# Varying a nanobody against an archaeal DsrE family protein

A surface rich in glycine gives a binder few side chains to grip. The site considered here, on a DsrE family protein from Archaea, combines glycine-rich loops and a little strand with helices in which glutamates lie beside valine and leucine. A nanobody must therefore accommodate bare backbone, charge and nonpolar surface in a small area.

Target sequence: MPGALYLLLSGPADAGRALELLRLAESQAGSGDHGVAVLLQGDAVAWLAGGDSDEATGAPLAEAQSTLQVISELGGAVFACSHSLAERGIVPALKVREALAPQRVSQAIARGWQVISG

Starting nanobody sequence: QVQLQESGGGLVQPGGSLRLSCAASGFDVNDNPLYWVRQAPEKGLEWVSTILVKFGKIYYKDSVKGRFTVSRDNAKNTLYLQMNSLKPEDAAQYYCARPKGNLYDGWESLYRGQGTQVTVSS

Co-folded model of the target and the binder:
Amino acid sequence: MPGALYLLLSGPADAGRALELLRLAESQAGSGDHGVAVLLQGDAVAWLAGGDSDEATGAPLAEAQSTLQVISELGGAVFACSHSLAERGIVPALKVREALAPQRVSQAIARGWQVISG
Amino acid sequence: QVQLQESGGGLVQPGGSLRLSCAASGFDVNDNPLYWVRQAPEKGLEWVSTILVKFGKIYYKDSVKGRFTVSRDNAKNTLYLQMNSLKPEDAAQYYCARPKGNLYDGWESLYRGQGTQVTVSS
């Protein structure tokens, strides 16, 4: 069956929205019936930042990073937009595949995958 | 070298129970994700359950949730699948599996054993 690409656009400033999308991606990956990919683009690449420098982002950051690690362990792919990382000076604290977001989205569509943004 | 050996299969009546074992060597079951998968005749591999000890997470396919339970014995480096309330559609060759890298494109990259047969008479 076709999988789903979860295009995460919400950064820590909209943590509730971002975490809901990540929880949905984890649930899909946990079922084991479909392929799952998460692509972090724009402000969302901040979820990959190392260290906790703000209490407001500490718990949401820990949940986002733990959820991304679980998705990866369940066989999902985690991509980060290379341009978004470079623009923000972020060195990922998690193991991710750097990618060009338009190429990854186009590939998902070509596979017949659903693209779900948040 | 990674090796997995499944055992505990057999013939049961509908509603019956079996406990499958997966003896692992060459890696620690606590440090790696482990899957139960199954294959009915002329079907592809079907995912049944995942245990992620590192993250304290266990996932089940919806059709087995509440009937199947995964557990482990660290001293024996062994994973178990307790199967209760078995149905004819549960009949399959069962494998425990460890991923060989990312499973993004499917199940083709798995370490698994020879499997153990579960037969449910209707």

All the structures and binding effects described here were computed, and none was measured. Each candidate was compared with the reference, meaning the best design up to that point, beginning with the starting nanobody. Every substitution was made in the binder.

1. Carrying W107L, the nanobody was probably a stronger binder than the reference. The CDR3 tryptophan had rested against target G32, whereas leucine made no lasting contact. Binder Y35 now met G32, and binder N102 replaced L103 in packing against target G75. The smaller side chain may have let its neighbours settle more favorably. This candidate became the reference.

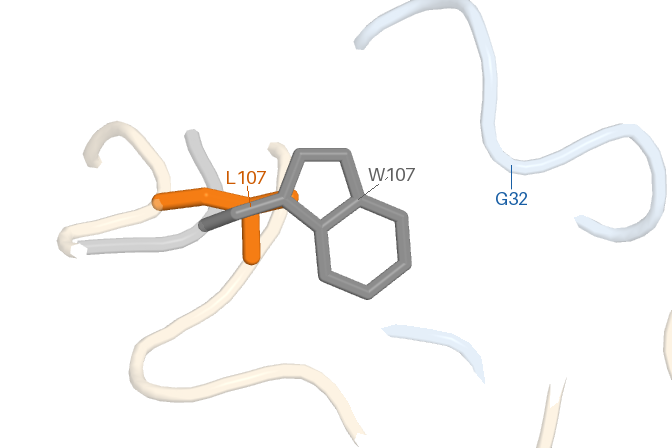
W107L near target G32, with the old side chain in gray, the new one in orange and the target in blue. Each close-up shows one of several predicted models, with close polar atoms joined by dashes; the discussion ignores those that don't recur across predictions.

2. With K57H, the predicted hold on the target was far looser. The CDR2 lysine had formed a salt bridge with target E26 and lain against target V70. With histidine, the nanobody could not be placed reliably. Being shorter and mostly uncharged, histidine was presumably a poor partner for the glutamate. K57 stayed.

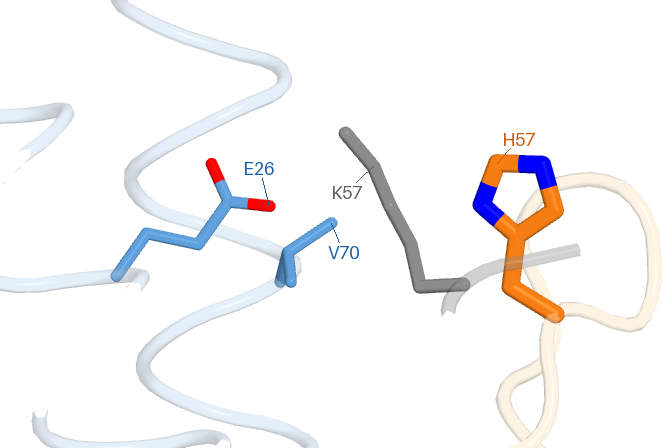
K57H with target E26 and V70.

3. Carrying T50Y, the nanobody was predicted to bind far worse than the reference. The CDR2 threonine had hydrogen-bonded to the backbone of target G30, and the candidate had no dependable binding geometry. Tyrosine also has a hydroxyl, but at the end of a large ring that probably did not fit so near the target's main chain.

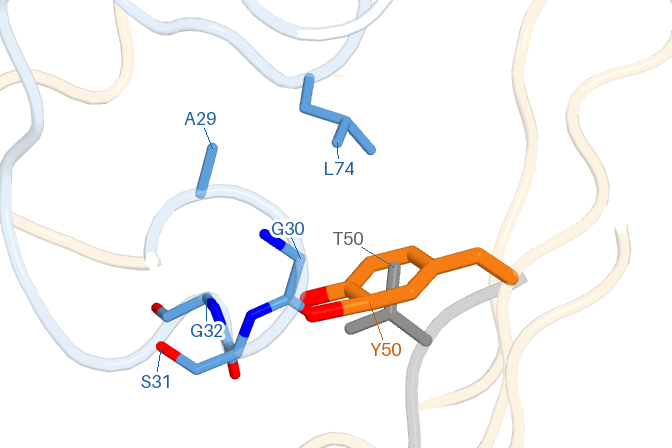
T50Y beside target A29, G30, S31, G32 and L74.

4. Y104T probably made a much weaker binder. This CDR3 tyrosine had touched target A37, A77, F79, R111 and W113, with hydrogen bonds to target R104 and R111 and a main-chain bond to target G75. Threonine kept only the W113 contact, and binder N102 lost G75. A short side chain apparently could not replace the ring's broad surface.

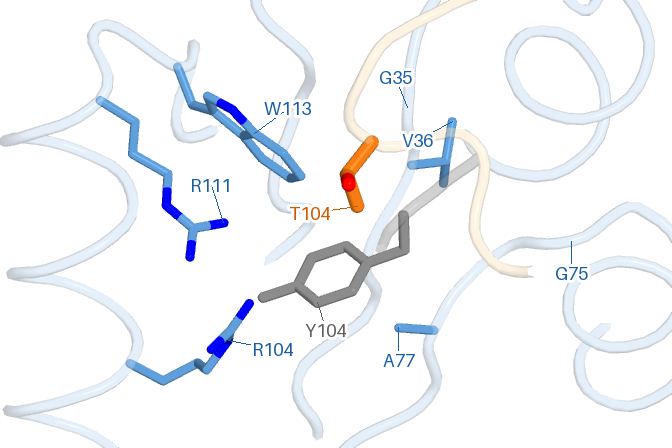
Y104T among target residues including G75, A77, R104, R111 and W113.

5. With Y104E, the modelled hold was looser. Glutamate exchanged the tyrosine's contacts for a salt bridge to target R111. Elsewhere, binder K54 gained a salt bridge to target E73, but binder D105 lost one to target R97, and binder N102 and L103 lost their links to target G75. Charge pairing seemed to compensate only partly for the ring, and Y104 stayed.

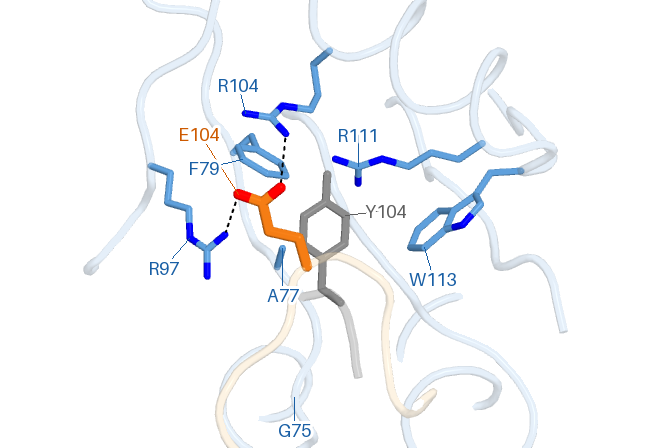
Y104E with target residues including G75, F79, R97, R111 and W113.

6. Carrying L103Y, the nanobody was predicted to bind better than the reference. The CDR3 leucine had touched target G32 and shared a backbone hydrogen bond with target G75, while tyrosine lay against A77 on a target strand. Binder Y104 left target A37 and gained packing and a hydrogen bond at G32, and binder K54 paired with target E73. The benefit could have come from the new ring or from this rearrangement. L103Y was carried forward with W107L.

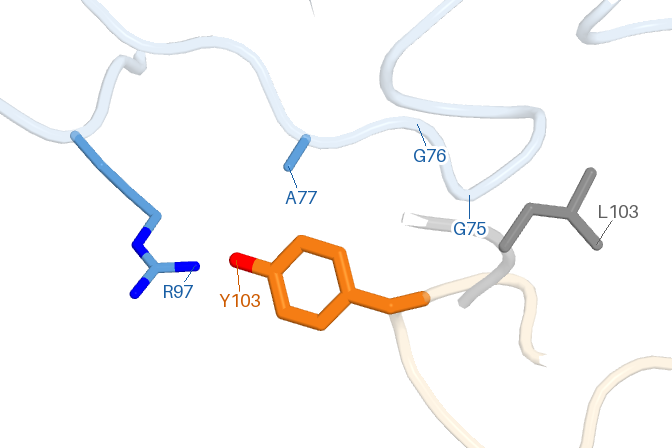
L103Y near target G75, G76, A77 and R97, with the old binder laid onto the new pose.

7. The L52N candidate was probably a far weaker binder. In CDR2, leucine had nestled against V70, E73 and L74 on a target helix, and with asparagine no trustworthy arrangement emerged. The two side chains are similar in size, which suggests that the trouble was a polar amide on a largely nonpolar patch. L52 stayed.

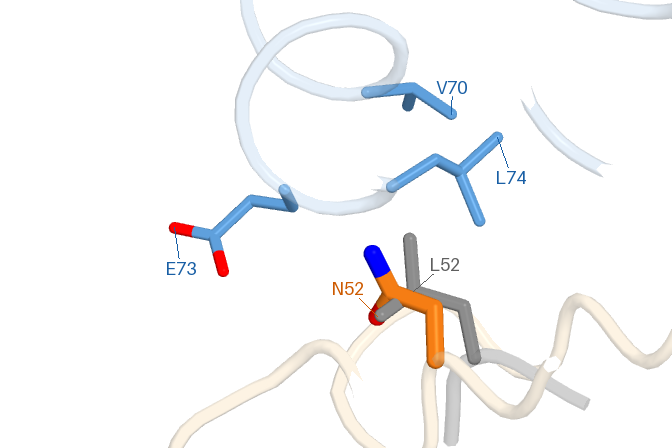
L52N facing target V70, E73 and L74.

8. With T50I, the computed hold was much looser. Isoleucine retains threonine's branched shape but adds bulk and has no hydroxyl to offer the backbone of target G30. The complex was too uncertain for its contacts to be read, so either difference could have been responsible.

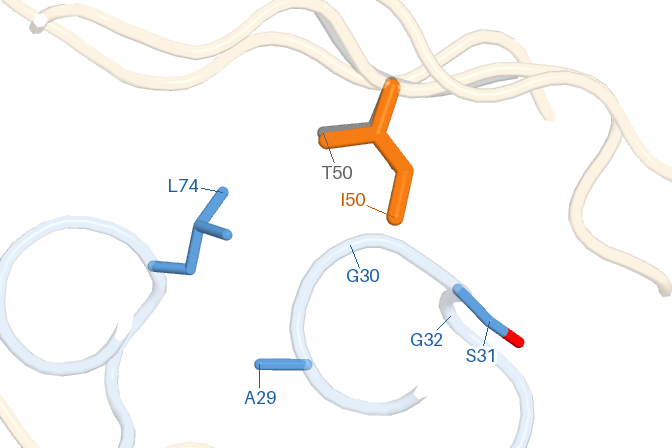
T50I laid onto the earlier design's pose, beside target A29 to G32 and L74.

9. Carrying Y103I, the nanobody was expected to bind far worse than the reference. Isoleucine touched target G35 instead of A77, and the binder shifted. Binder Y104 picked up target A37, A77 and F79 but gave up its packing and hydrogen bond at target G32. The tyrosine at 103 may have helped to position the whole loop, and it was retained.

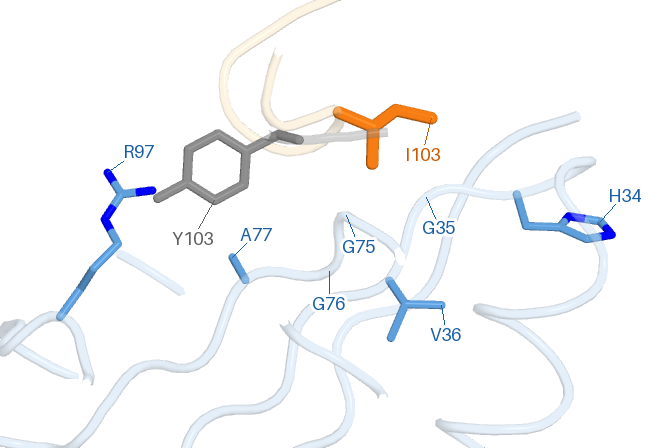
Y103I with target residues including H34, G35, G75 and A77.

10. D105R probably made a stronger binder. In the reference, this CDR3 aspartate no longer had a steady partner, and arginine only grazed target M1. However, binder W47 gained contact with target D33, and binder Y104 with M1. Swapping a negative charge for a positive one may have suited a site bearing several acidic residues, although no new salt bridge appeared. The reference became W107L + L103Y + D105R.

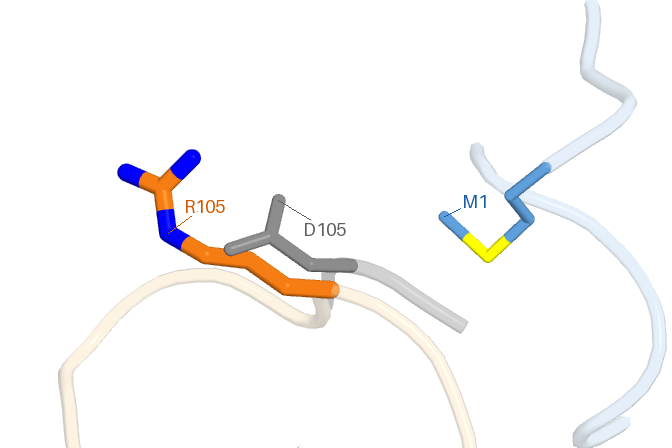
D105R beside target M1.

11. With L107D, the predicted hold was far looser. Leucine had only brushed target G32, and aspartate found no stable partner. Even so, the binder moved, and its Y104 lost contact with target M1 and G32, including the hydrogen bond. A charge at 107 may have disturbed the shape of CDR3.

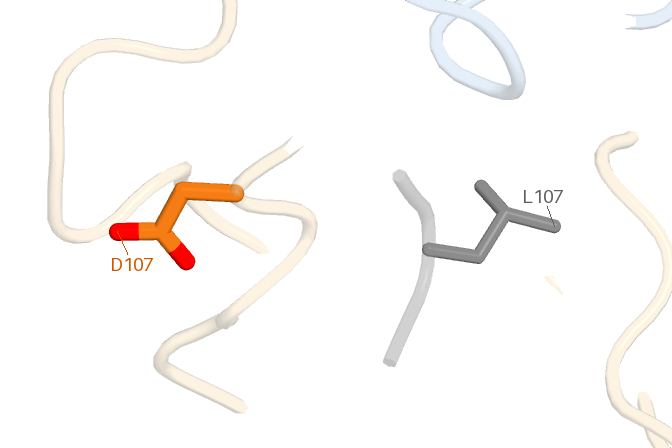
L107D, with the old binder laid onto the new pose and no target residue close enough to draw.

12. Carrying T50L, the nanobody was modelled as binding far worse than the reference. Leucine's side chain could not reproduce the hydrogen bond to target G30, and no reliable placement was found. Together with the tyrosine and isoleucine results, this pointed to a tight space suited to a small hydroxyl-bearing residue. T50 stayed.

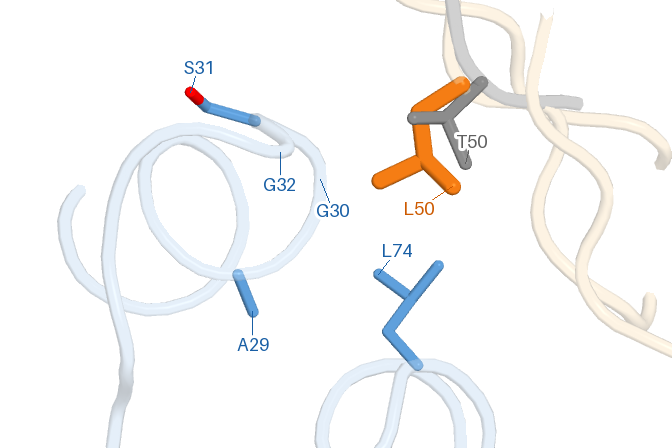
T50L laid onto the earlier design's pose, near target A29 to G32 and L74.

13. The L107Q candidate was probably a much weaker binder. Glutamine made no persistent contact in place of leucine's light touch on target G32. Binder K57, Y103 and Y104 lost their packing against target V70, A77 and M1, respectively. Since glutamine is neutral, the loss of nonpolar character was a likelier common cause at 107 than charge alone. L107 stayed.

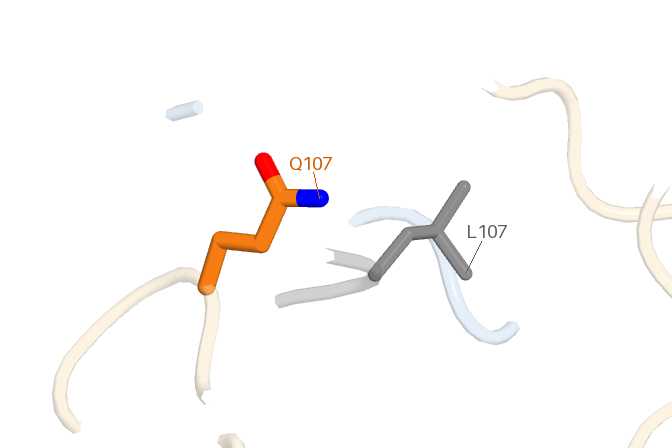
L107Q, with the old binder laid onto the new pose and no target residue within drawing range.

14. With Y103F, the expected hold was looser. Phenylalanine kept the contact with target A77, and binder Y104 gained one with target H34. The comparison implied that tyrosine's hydroxyl was useful, but the contacts did not show why. Y103 stayed.

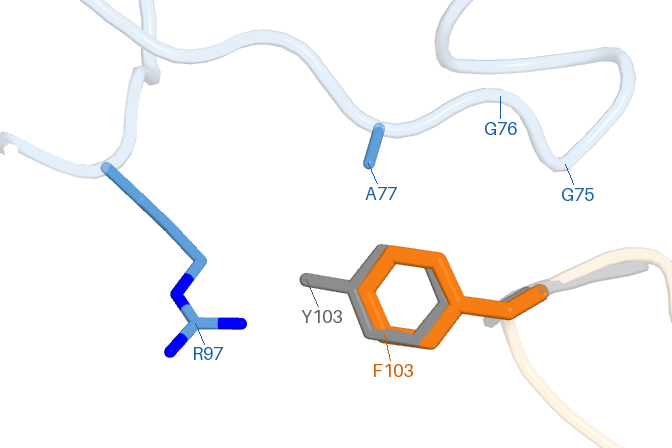
Y103F with target G75, G76, A77 and R97.

15. Carrying R105P, the nanobody was predicted to bind far worse than the reference. Arginine's faint contact with target M1 disappeared, and binder Y104 lost M1 too. Proline restricts the backbone and lacks an amide hydrogen, so an altered CDR3 conformation was a plausible cause. R105 stayed.

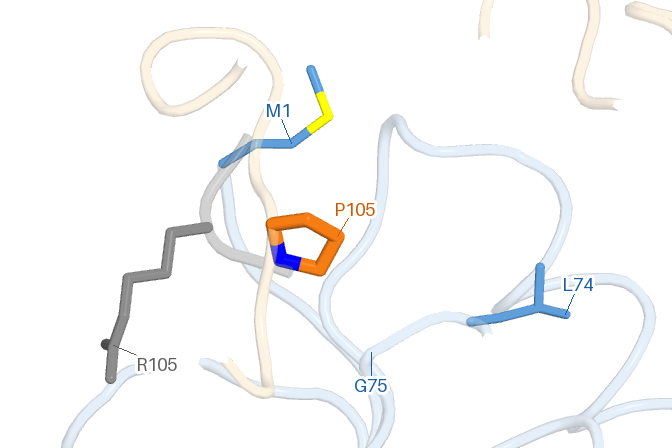
R105P near target M1, L74 and G75.

16. K57R probably made a far weaker binder. Arginine preserved both the salt bridge to target E26 and the contact with target V70, yet binder Y104 lost its packing against target M1 and G75. The local contacts did not explain so large a drop, though the bulkier charged group may have subtly changed how the nanobody sat. Lysine was kept.

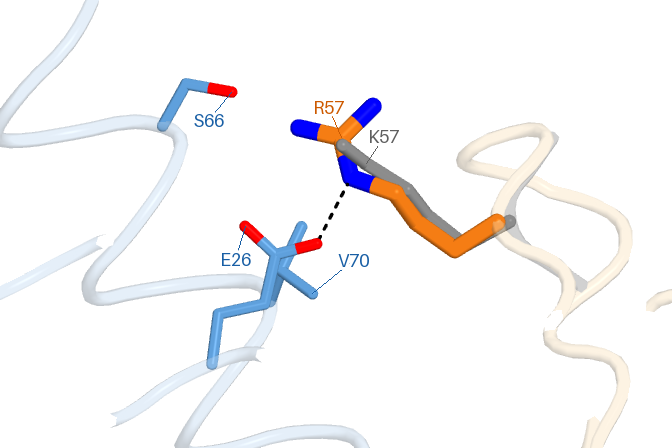
K57R with target E26, S66 and V70.

The best design of the series carried W107L + L103Y + D105R. It was predicted to bind far better than the starting nanobody, with a confidently modelled interface.

Final sequence: QVQLQESGGGLVQPGGSLRLSCAASGFDVNDNPLYWVRQAPEKGLEWVSTILVKFGKIYYKDSVKGRFTVSRDNAKNTLYLQMNSLKPEDAAQYYCARPKGNYYRGLESLYRGQGTQVTVSS

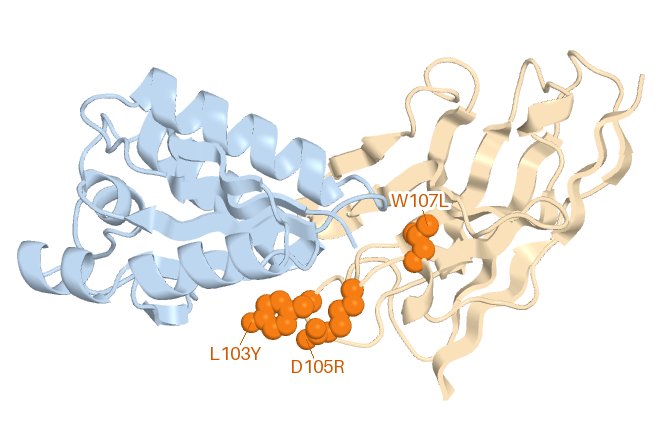
The whole final complex, with the target in pale blue, the binder in pale orange and the side chains changed by W107L + L103Y + D105R as orange spheres.

For this target, the predictions favor a closely fitted CDR2 against the helices. Binder T50 supplies a small hydroxyl for the backbone of target G30, binder L52 a nonpolar side chain for the patch around target V70 and L74, and binder K57 a lysine for target E26. Binder W47, F55 and Y59 add aromatic contacts, though they were never varied.

In the binder's CDR3, the predictions favor tyrosine at 103, against target A77, and at 104, where the residue hydrogen-bonds to the backbone of target G32 and G75. They also favor arginine at 105 and a medium-sized nonpolar leucine at 107, even though neither makes much direct contact. They argue against extra bulk at 50, a polar amide at 52, histidine or arginine at 57, giving up either tyrosine, proline at 105 and polar side chains at 107.